Client: My target is glyoxalase from Brucella cytisi, possibly one domain of it: MNLIAHVEIPVANLERAMRFYSAVFGVTFGHVVTIHGNRMAYFPFKEGKDGAGAVLAEGDAYVPTVHGAIIYFNVDEVDAVINKAAQEGREMLFPKTPVGNGFVAEIRDSEGNRIAIQTT

The starting design is a 77-residue minibinder: MIITLTLDGIEVDVERDGDFFQVSLIDKDGEEYIMILLKEQVEKSEYDEPLSKFNENLGFSEAELQEIVDASLELLN

Computed backbone of the complex, before any changes:
């Protein structure tokens, strides 16, 4: 059983974040769940696949930061995501860098979080 | 720009803001739903997957989903 069961990405404006992640990563959203007064938009999740489930979380305790834990998103091509993030006006915080057989990069999301992208 | 539909007694807002189309509603049980469509998805008719995810727990008919698509197309033009 993997230790990390779930990830919550803090957002200040849920709809703005949903637009960013849809545009940059091509993810789809739907049901927005309210839990203890917090609004949660779930990332698509395939049971039995690698990785943990995740949400964009809007609420008083969810404060975006560039100084927090860095979530790594699996992508097909790092350049495509960097270009889409730049089209959304978001800066690249760490350039495309070879790591093992793939690449990593870091960008700022719409909310101000530092996030990472990687290829396999 | 916004078009409000009534589907199965539920008000469905279809809003365009630049390159984003936002479809939002609150169902009869008070549950909130938000679908984001990109301008390019609407232009290329690439909305089957987002519509399927949006409709997963809502149960709109194909005709009702088509009304959402038609509203999005109207806002595109």
């Amino acid at each position: 059983m993997n230790l990390i069961a779930h990830v919550e990405i803090p957002v200040a404006n849920l709809e703005r974040a949903m637009r960013f992640y849809s545009a940059v990563f091509g993810v789809t959203f739907g049901h927005v769940v309210t839990i203890h007064g917090n609004r949660m938009a779930y990332f698509p999740f395939k049971e039995g696949k690698d990785g943990a489930g995740a949400v964009l979380a809007e609420g008083d305790a969810y404060v975006p930061t560039v100084h927090g834990a860095i979530i790594y998103f699996n992508v097909d091509e790092v350049d495509a995501v960097i270009n889409k993030a730049a089209q959304e006006g978001r800066e690249m915080l760490f350039p495309k860098t070879p790591v093992g057989n793939g690449f990593v990069a870091e960008i700022r999301d719409s909310e101000g979080n530092r996030i990472a992208i990687q290829t396999t | 720009m916004i078009i409000t539909l009534t589907l199965d007694g539920i008000e469905v807002d279809v809003e365009r803001d630049g390159d984003f189309f936002q479809v939002s509603l609150i169902d009869k049980d008070g549950e909130e739903y938000i679908m984001i469509l990109l301008k390019e998805q609407v232009e290329k008719s690439e909305y089957d997957e987002p519509l399927s995810k949006f409709n997963e727990n809502l149960g709109f008919s194909e005709a009702e989903l088509q009304e959402i698509v038609d509203a999005s197309l109207e806002l595109l033009n």

How does it sit?

Consultant: Its fourth strand forms backbone hydrogen bonds with target Gly30 and Val32, and lays Ile34, Ile36 and Leu38 against a target helix. Binder Asp17, Phe20 and Gln22 meet that helix's Arg19, while the binder's second helix touches target Thr28. All structures and binding changes here are computed predictions, not measurements.

Client: The first round swaps a binder residue lying against target His31: Tyr33Asn. What happens?

Consultant: It is predicted to be very damaging. Asparagine still touches His31, but binder Glu31 loses its hydrogen bond there, so the ring may support its neighbor. The parent, meaning the best design so far, changes only when a swap improves on it.

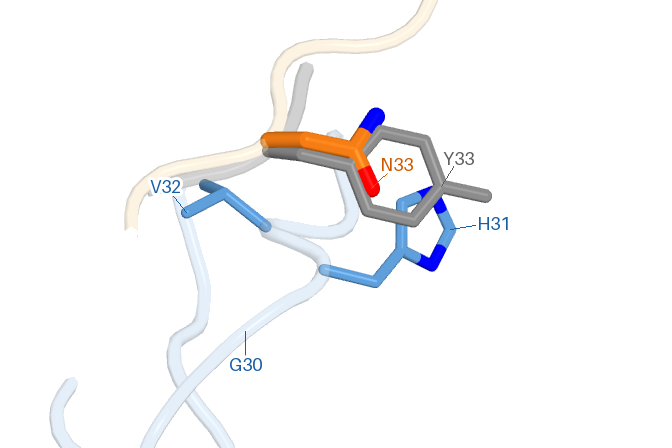
Tyr33Asn beside target Gly30, His31 and Val32, with the old side chain gray, the new orange and target residues blue. Dashes in these pictures mark polar contacts in a single prediction; the text goes by what most predictions agree on, which may be fewer bonds.

Client: And Glu32Asp? The glutamate contacts target Val32, forms a salt bridge with Arg39 and sits near like-charged Glu15.

Consultant: Binding is far less likely, by the model. Aspartate keeps the Val32 and Arg39 interactions and avoids Glu15, so the contacts don't explain this.

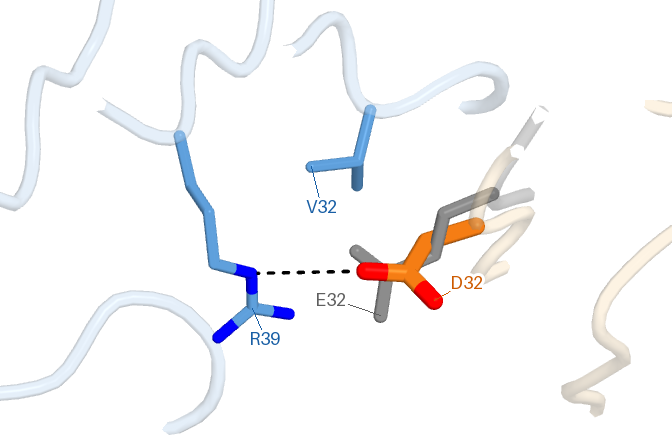
Glu32Asp with target Val32 and Arg39.

Client: What about Ile34Ala, where isoleucine nestles among target Glu15, Met18 and Val32?

Consultant: The predicted damage is severe. The binder has no reliable placement, probably because a methyl group cannot fill that largely nonpolar space.

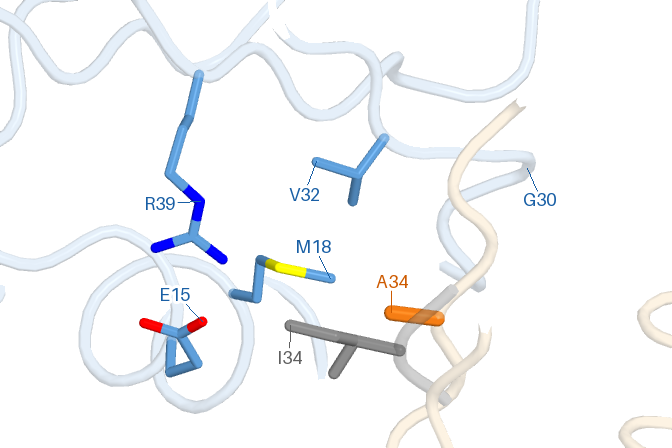
Ile34Ala with target Glu15, Met18, Gly30, Val32 and Arg39.

Client: In the binder's second helix, Pro50 rests on target Thr28. How does Pro50Ala fare?

Consultant: It is predicted to be tolerated, with no gain, so the parent stays. Alanine only grazes Thr28, suggesting that proline's contact contributes little.

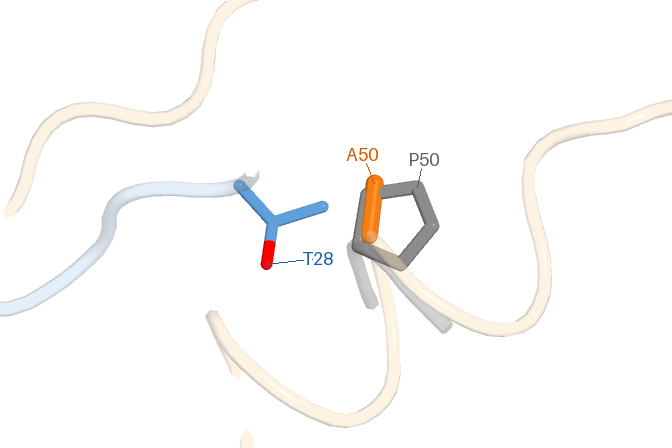
Pro50Ala with target Thr28.

Client: Binder Glu31 touches and hydrogen-bonds to target His31. What does Glu31Ala do?

Consultant: The model makes it less likely to bind. Alanine hardly reaches His31, and the missing hydrogen bond is a plausible cause.

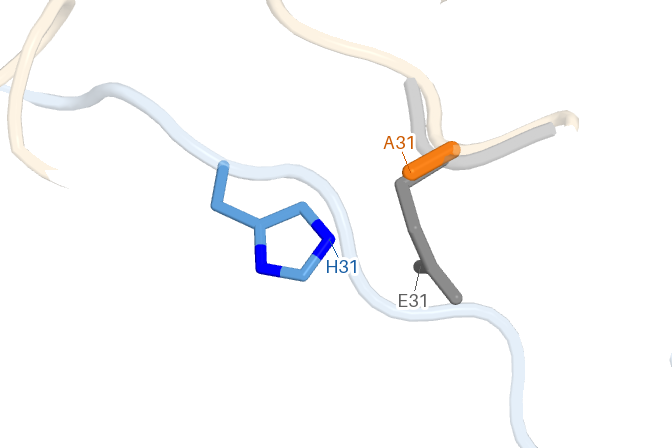
Glu31Ala with target His31.

Client: And Leu38Phe, where leucine lies against Ser22 and Ala23 of the target helix?

Consultant: That is predicted to be strongly damaging. Phenylalanine touches both, but binder Phe20 loses Ala23 and binder Ile36 loses Ser22. The ring may crowd its neighbors off the helix.

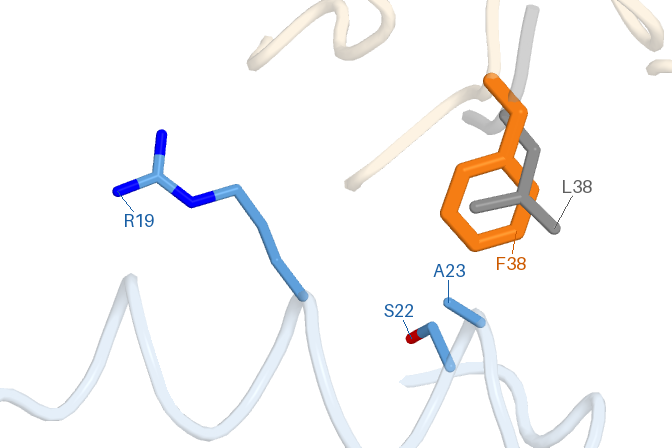
Leu38Phe with target Arg19, Ser22 and Ala23.

Client: Ser45Gly changes a binder loop residue with no lasting target contact. Any effect?

Consultant: Predicted binding is essentially unchanged, and the swap isn't kept. Glycine makes no lasting contact either. Binder Lys53 leaves target Thr28, apparently at little cost.

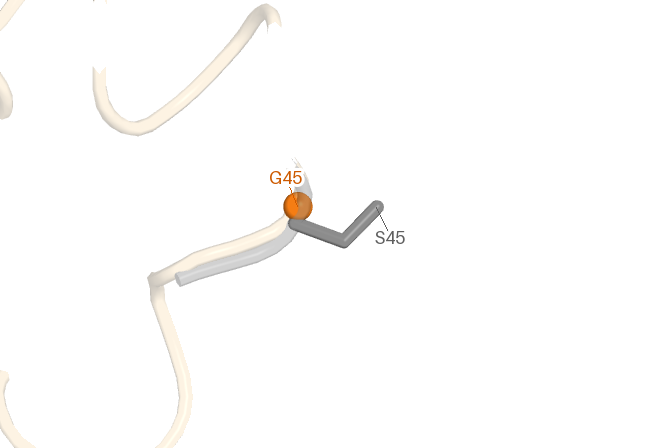
Ser45Gly, with no target residue near enough to draw.

Client: What if Glu31His replaces the glutamate bonded to target His31?

Consultant: By the model, the design is much less likely to bind. The new histidine finds no stable contact, perhaps lacking the charge and geometry that suit this partner.

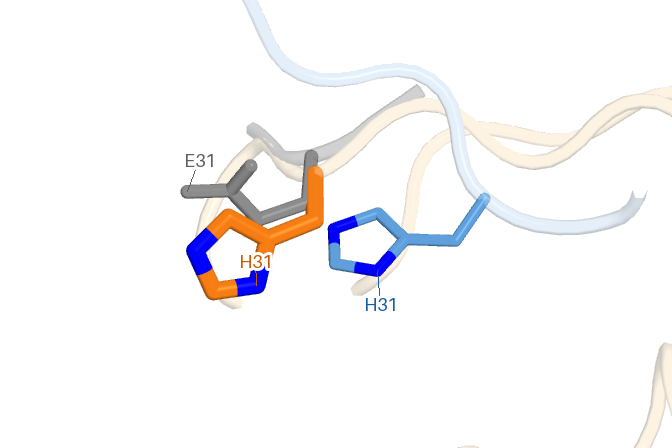
Binder Glu31His with target His31.

Client: How about Glu32Ser, at the position meeting target Val32 and Arg39?

Consultant: Heavy damage is predicted. Only the backbone bond to Val32 survives. Lost packing and the lost salt bridge may contribute, though aspartate keeps both and also suffers.

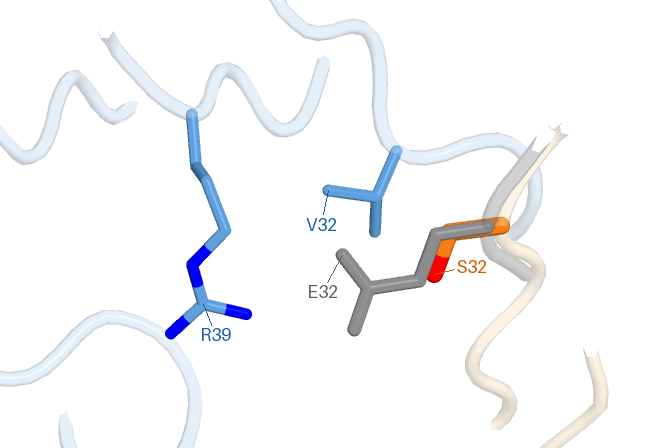
Glu32Ser with target Val32 and Arg39.

Client: The next round is Lys53Arg, in the second helix, where lysine touches target Thr28.

Consultant: This is predicted to be advantageous, and it becomes the parent. Arginine hydrogen-bonds to the backbones of target Thr28 and Tyr42 and lies against Thr28, Phe29 and Pro44. Its flat guanidinium group, rich in hydrogen-bond donors, probably bridges these two loops as lysine cannot.

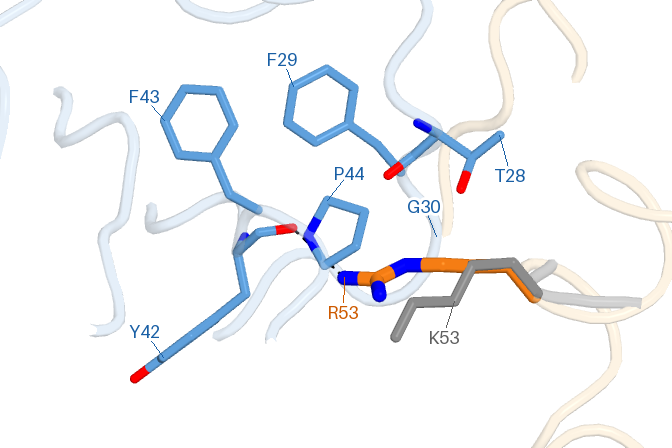
Lys53Arg with target Thr28, Phe29, Gly30, Tyr42, Phe43 and Pro44.

Client: In this parent, Tyr33 covers target Gly30 and His31. What of Tyr33Leu?

Consultant: Binding becomes far less likely in the model, which settles on no dependable arrangement. Together with asparagine, this suggests a need for tyrosine's broad, flat ring.

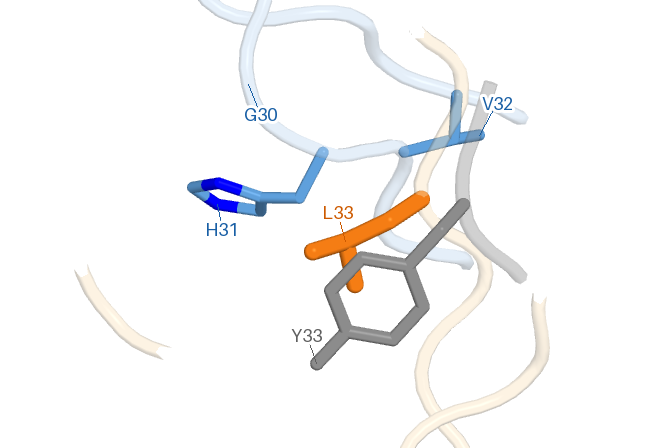
Tyr33Leu with target Gly30, His31 and Val32.

Client: And Leu38Glu, at the contact with target Ser22 and Ala23?

Consultant: It is predicted to be highly damaging. The binder's placement becomes uncertain, possibly because these small, uncharged residues offer little compensation for burying a charge.

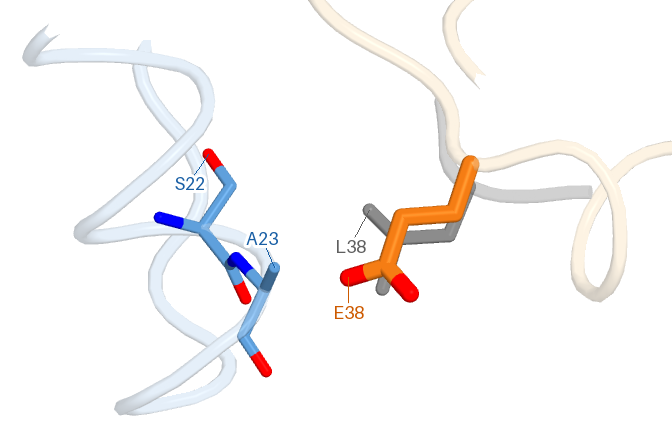
Leu38Glu with target Ser22 and Ala23.

Client: Binder Arg53 spans the target loops bearing Thr28 and Tyr42. How does Arg53Tyr compare?

Consultant: It is less likely to bind, by the model. Tyrosine instead touches target Gly30 and bonds to the His31 backbone, while target Thr28 gains binder Met35 but loses binder Glu49 and Pro50. These contacts seem a poor exchange for arginine's bridge.

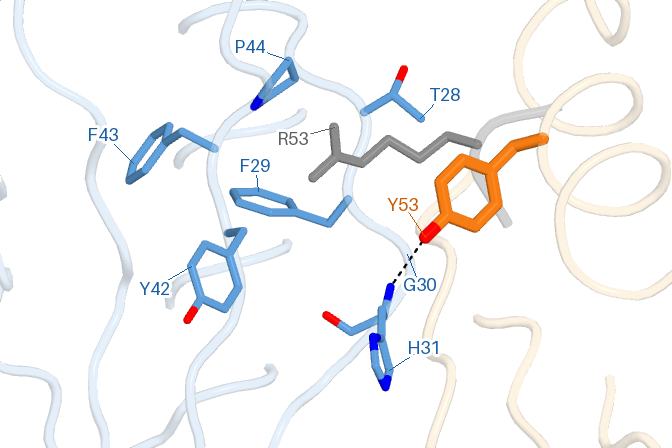
Arg53Tyr with target Thr28 to His31 and Tyr42 to Pro44.

Client: What about Leu38Ile, again where leucine meets target Ser22 and Ala23?

Consultant: Damage is predicted, though less than with glutamate. Isoleucine keeps only Ala23, and binder Glu49 loses target Thr28. Branching nearer the backbone probably fits this surface less well.

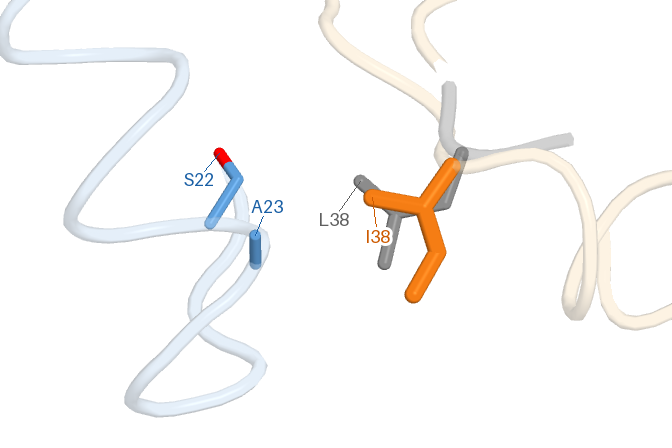
Leu38Ile with target Ser22 and Ala23.

Client: Binder Ile36 sits against target Met18, Arg19 and Ser22. What follows from Ile36Asp?

Consultant: The swap is predicted to be severely damaging. No trustworthy placement emerges. Despite nearby Arg19, this spot probably needs nonpolar bulk, which a short, charged side chain lacks.

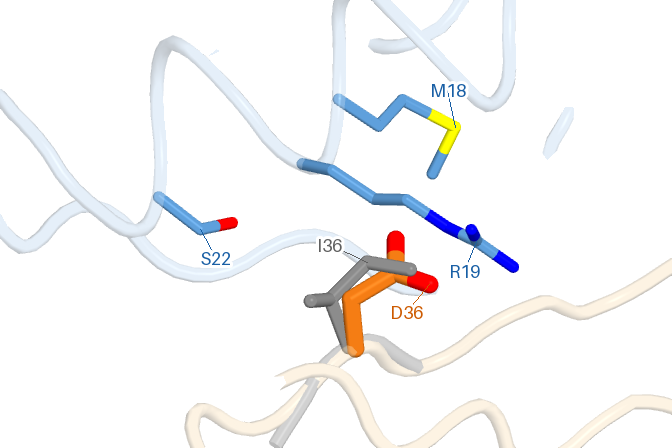
Ile36Asp laid onto the parent's pose, with target Met18, Arg19 and Ser22.

Client: And Phe20Trp, on the third strand, where phenylalanine touches target Arg19 and Ala23?

Consultant: The model finds binding less likely. Tryptophan retains only Arg19, and binder Leu38 loses target Ser22, suggesting that the larger ring disturbs the fit along the helix.

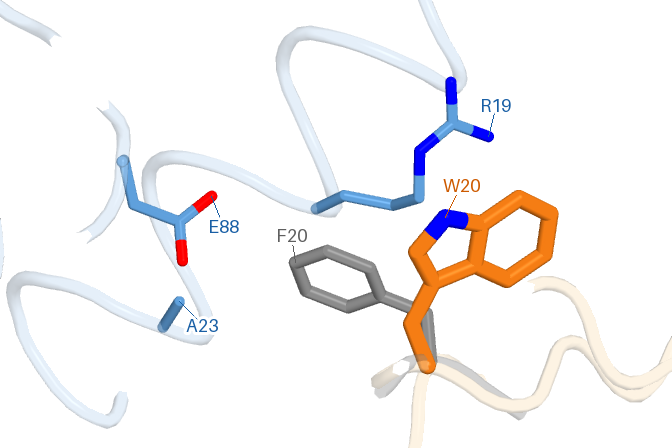
Phe20Trp with target Arg19, Ala23 and Glu88.

Client: How does Pro50Asn do, replacing the proline on target Thr28?

Consultant: It is predicted to be advantageous and joins Arg53 in the parent. Asparagine still touches Thr28, and binder Gln22 now reaches target Glu15. A subtle repositioning is possible, but the contacts give no clear explanation.

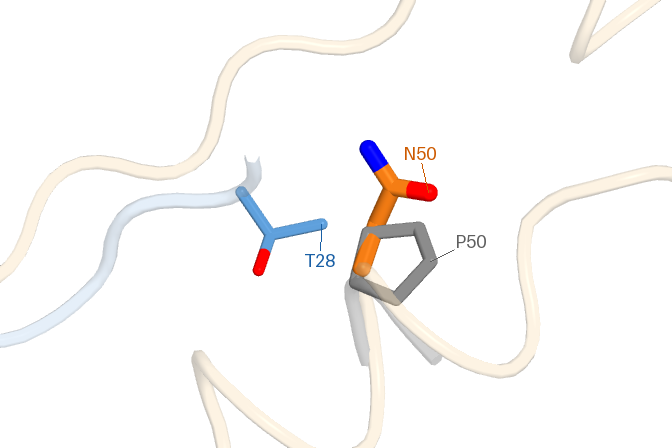
Pro50Asn with target Thr28.

Client: What about Glu31Thr, at the hydrogen bond to target His31?

Consultant: The predicted damage is large. Threonine only brushes target His31 and Val32, while binder Gln22, Tyr33 and Asn50 lose target Glu15, Gly30 and Thr28, respectively. It seems too short to replace glutamate's bond.

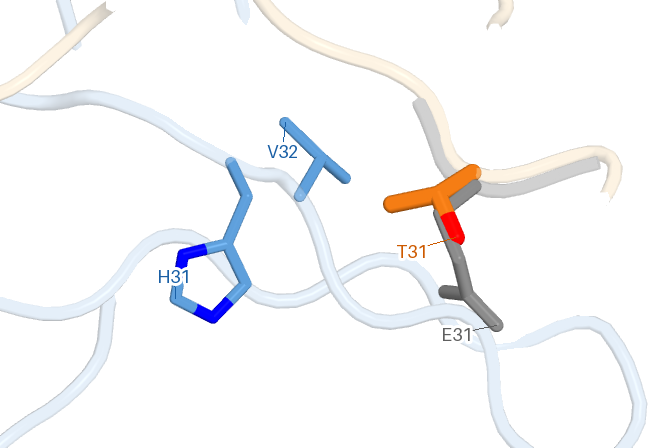
Glu31Thr with target His31 and Val32.

Client: And Leu38Asn, for the leucine against target Ser22 and Ala23?

Consultant: That design is much less likely to bind, by the model. Asparagine holds no lasting contact, and binder Gln22 loses target Glu15. A small polar group probably cannot supply leucine's packing.

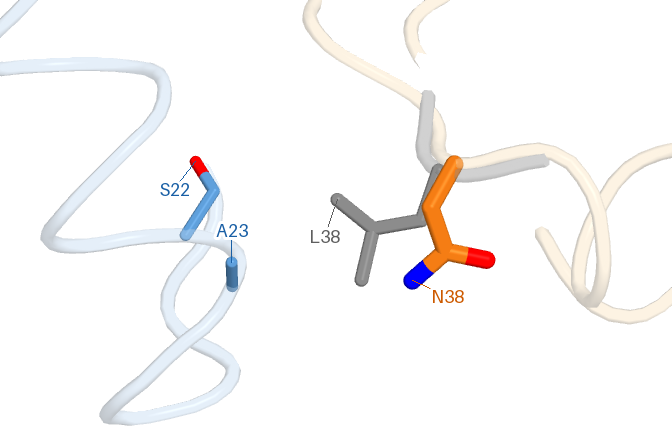
Leu38Asn with target Ser22 and Ala23.

Client: Which design comes out best?

Consultant: Lys53Arg/Pro50Asn, which has a confidently predicted interface and is more likely to bind than the start, by the model: MIITLTLDGIEVDVERDGDFFQVSLIDKDGEEYIMILLKEQVEKSEYDENLSRFNENLGFSEAELQEIVDASLELLN

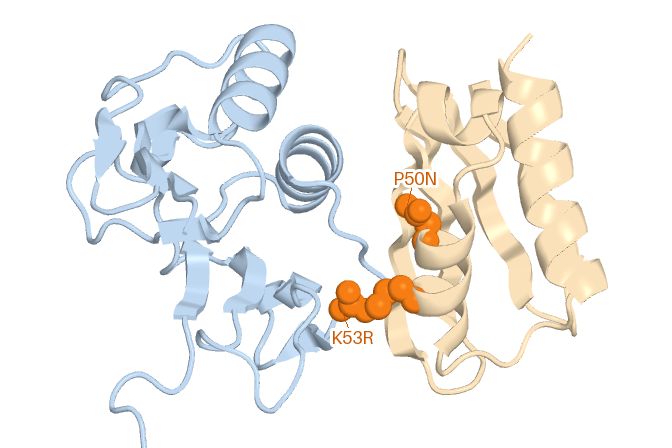
The final complex, target pale blue and binder pale orange, with the Lys53Arg/Pro50Asn side chains as orange spheres.

Client: So what does this target want from a binder?

Consultant: The predictions favor a strand bonded to the backbone of target Gly30 and Val32, with closely fitting nonpolar side chains against the target helix: binder Ile34, Ile36 and Leu38, alongside Phe20. They favor binder Glu31 and Tyr33 at target His31, and binder Glu32 at target Arg39. Arginine at binder position 53 links the two target loops, and asparagine is preferred at 50, where alanine is tolerated. Binder Asp17 and Gln22 engage target Arg19, but their importance is untested.

The predictions argue against shrinking binder Ile34, putting charge at 36 or 38, enlarging Phe20, or altering Leu38's shape or polarity. Even conservative swaps on the fourth strand, such as Glu32Asp and Leu38Ile, are predicted to be damaging, so length and shape appear to matter along with chemical class.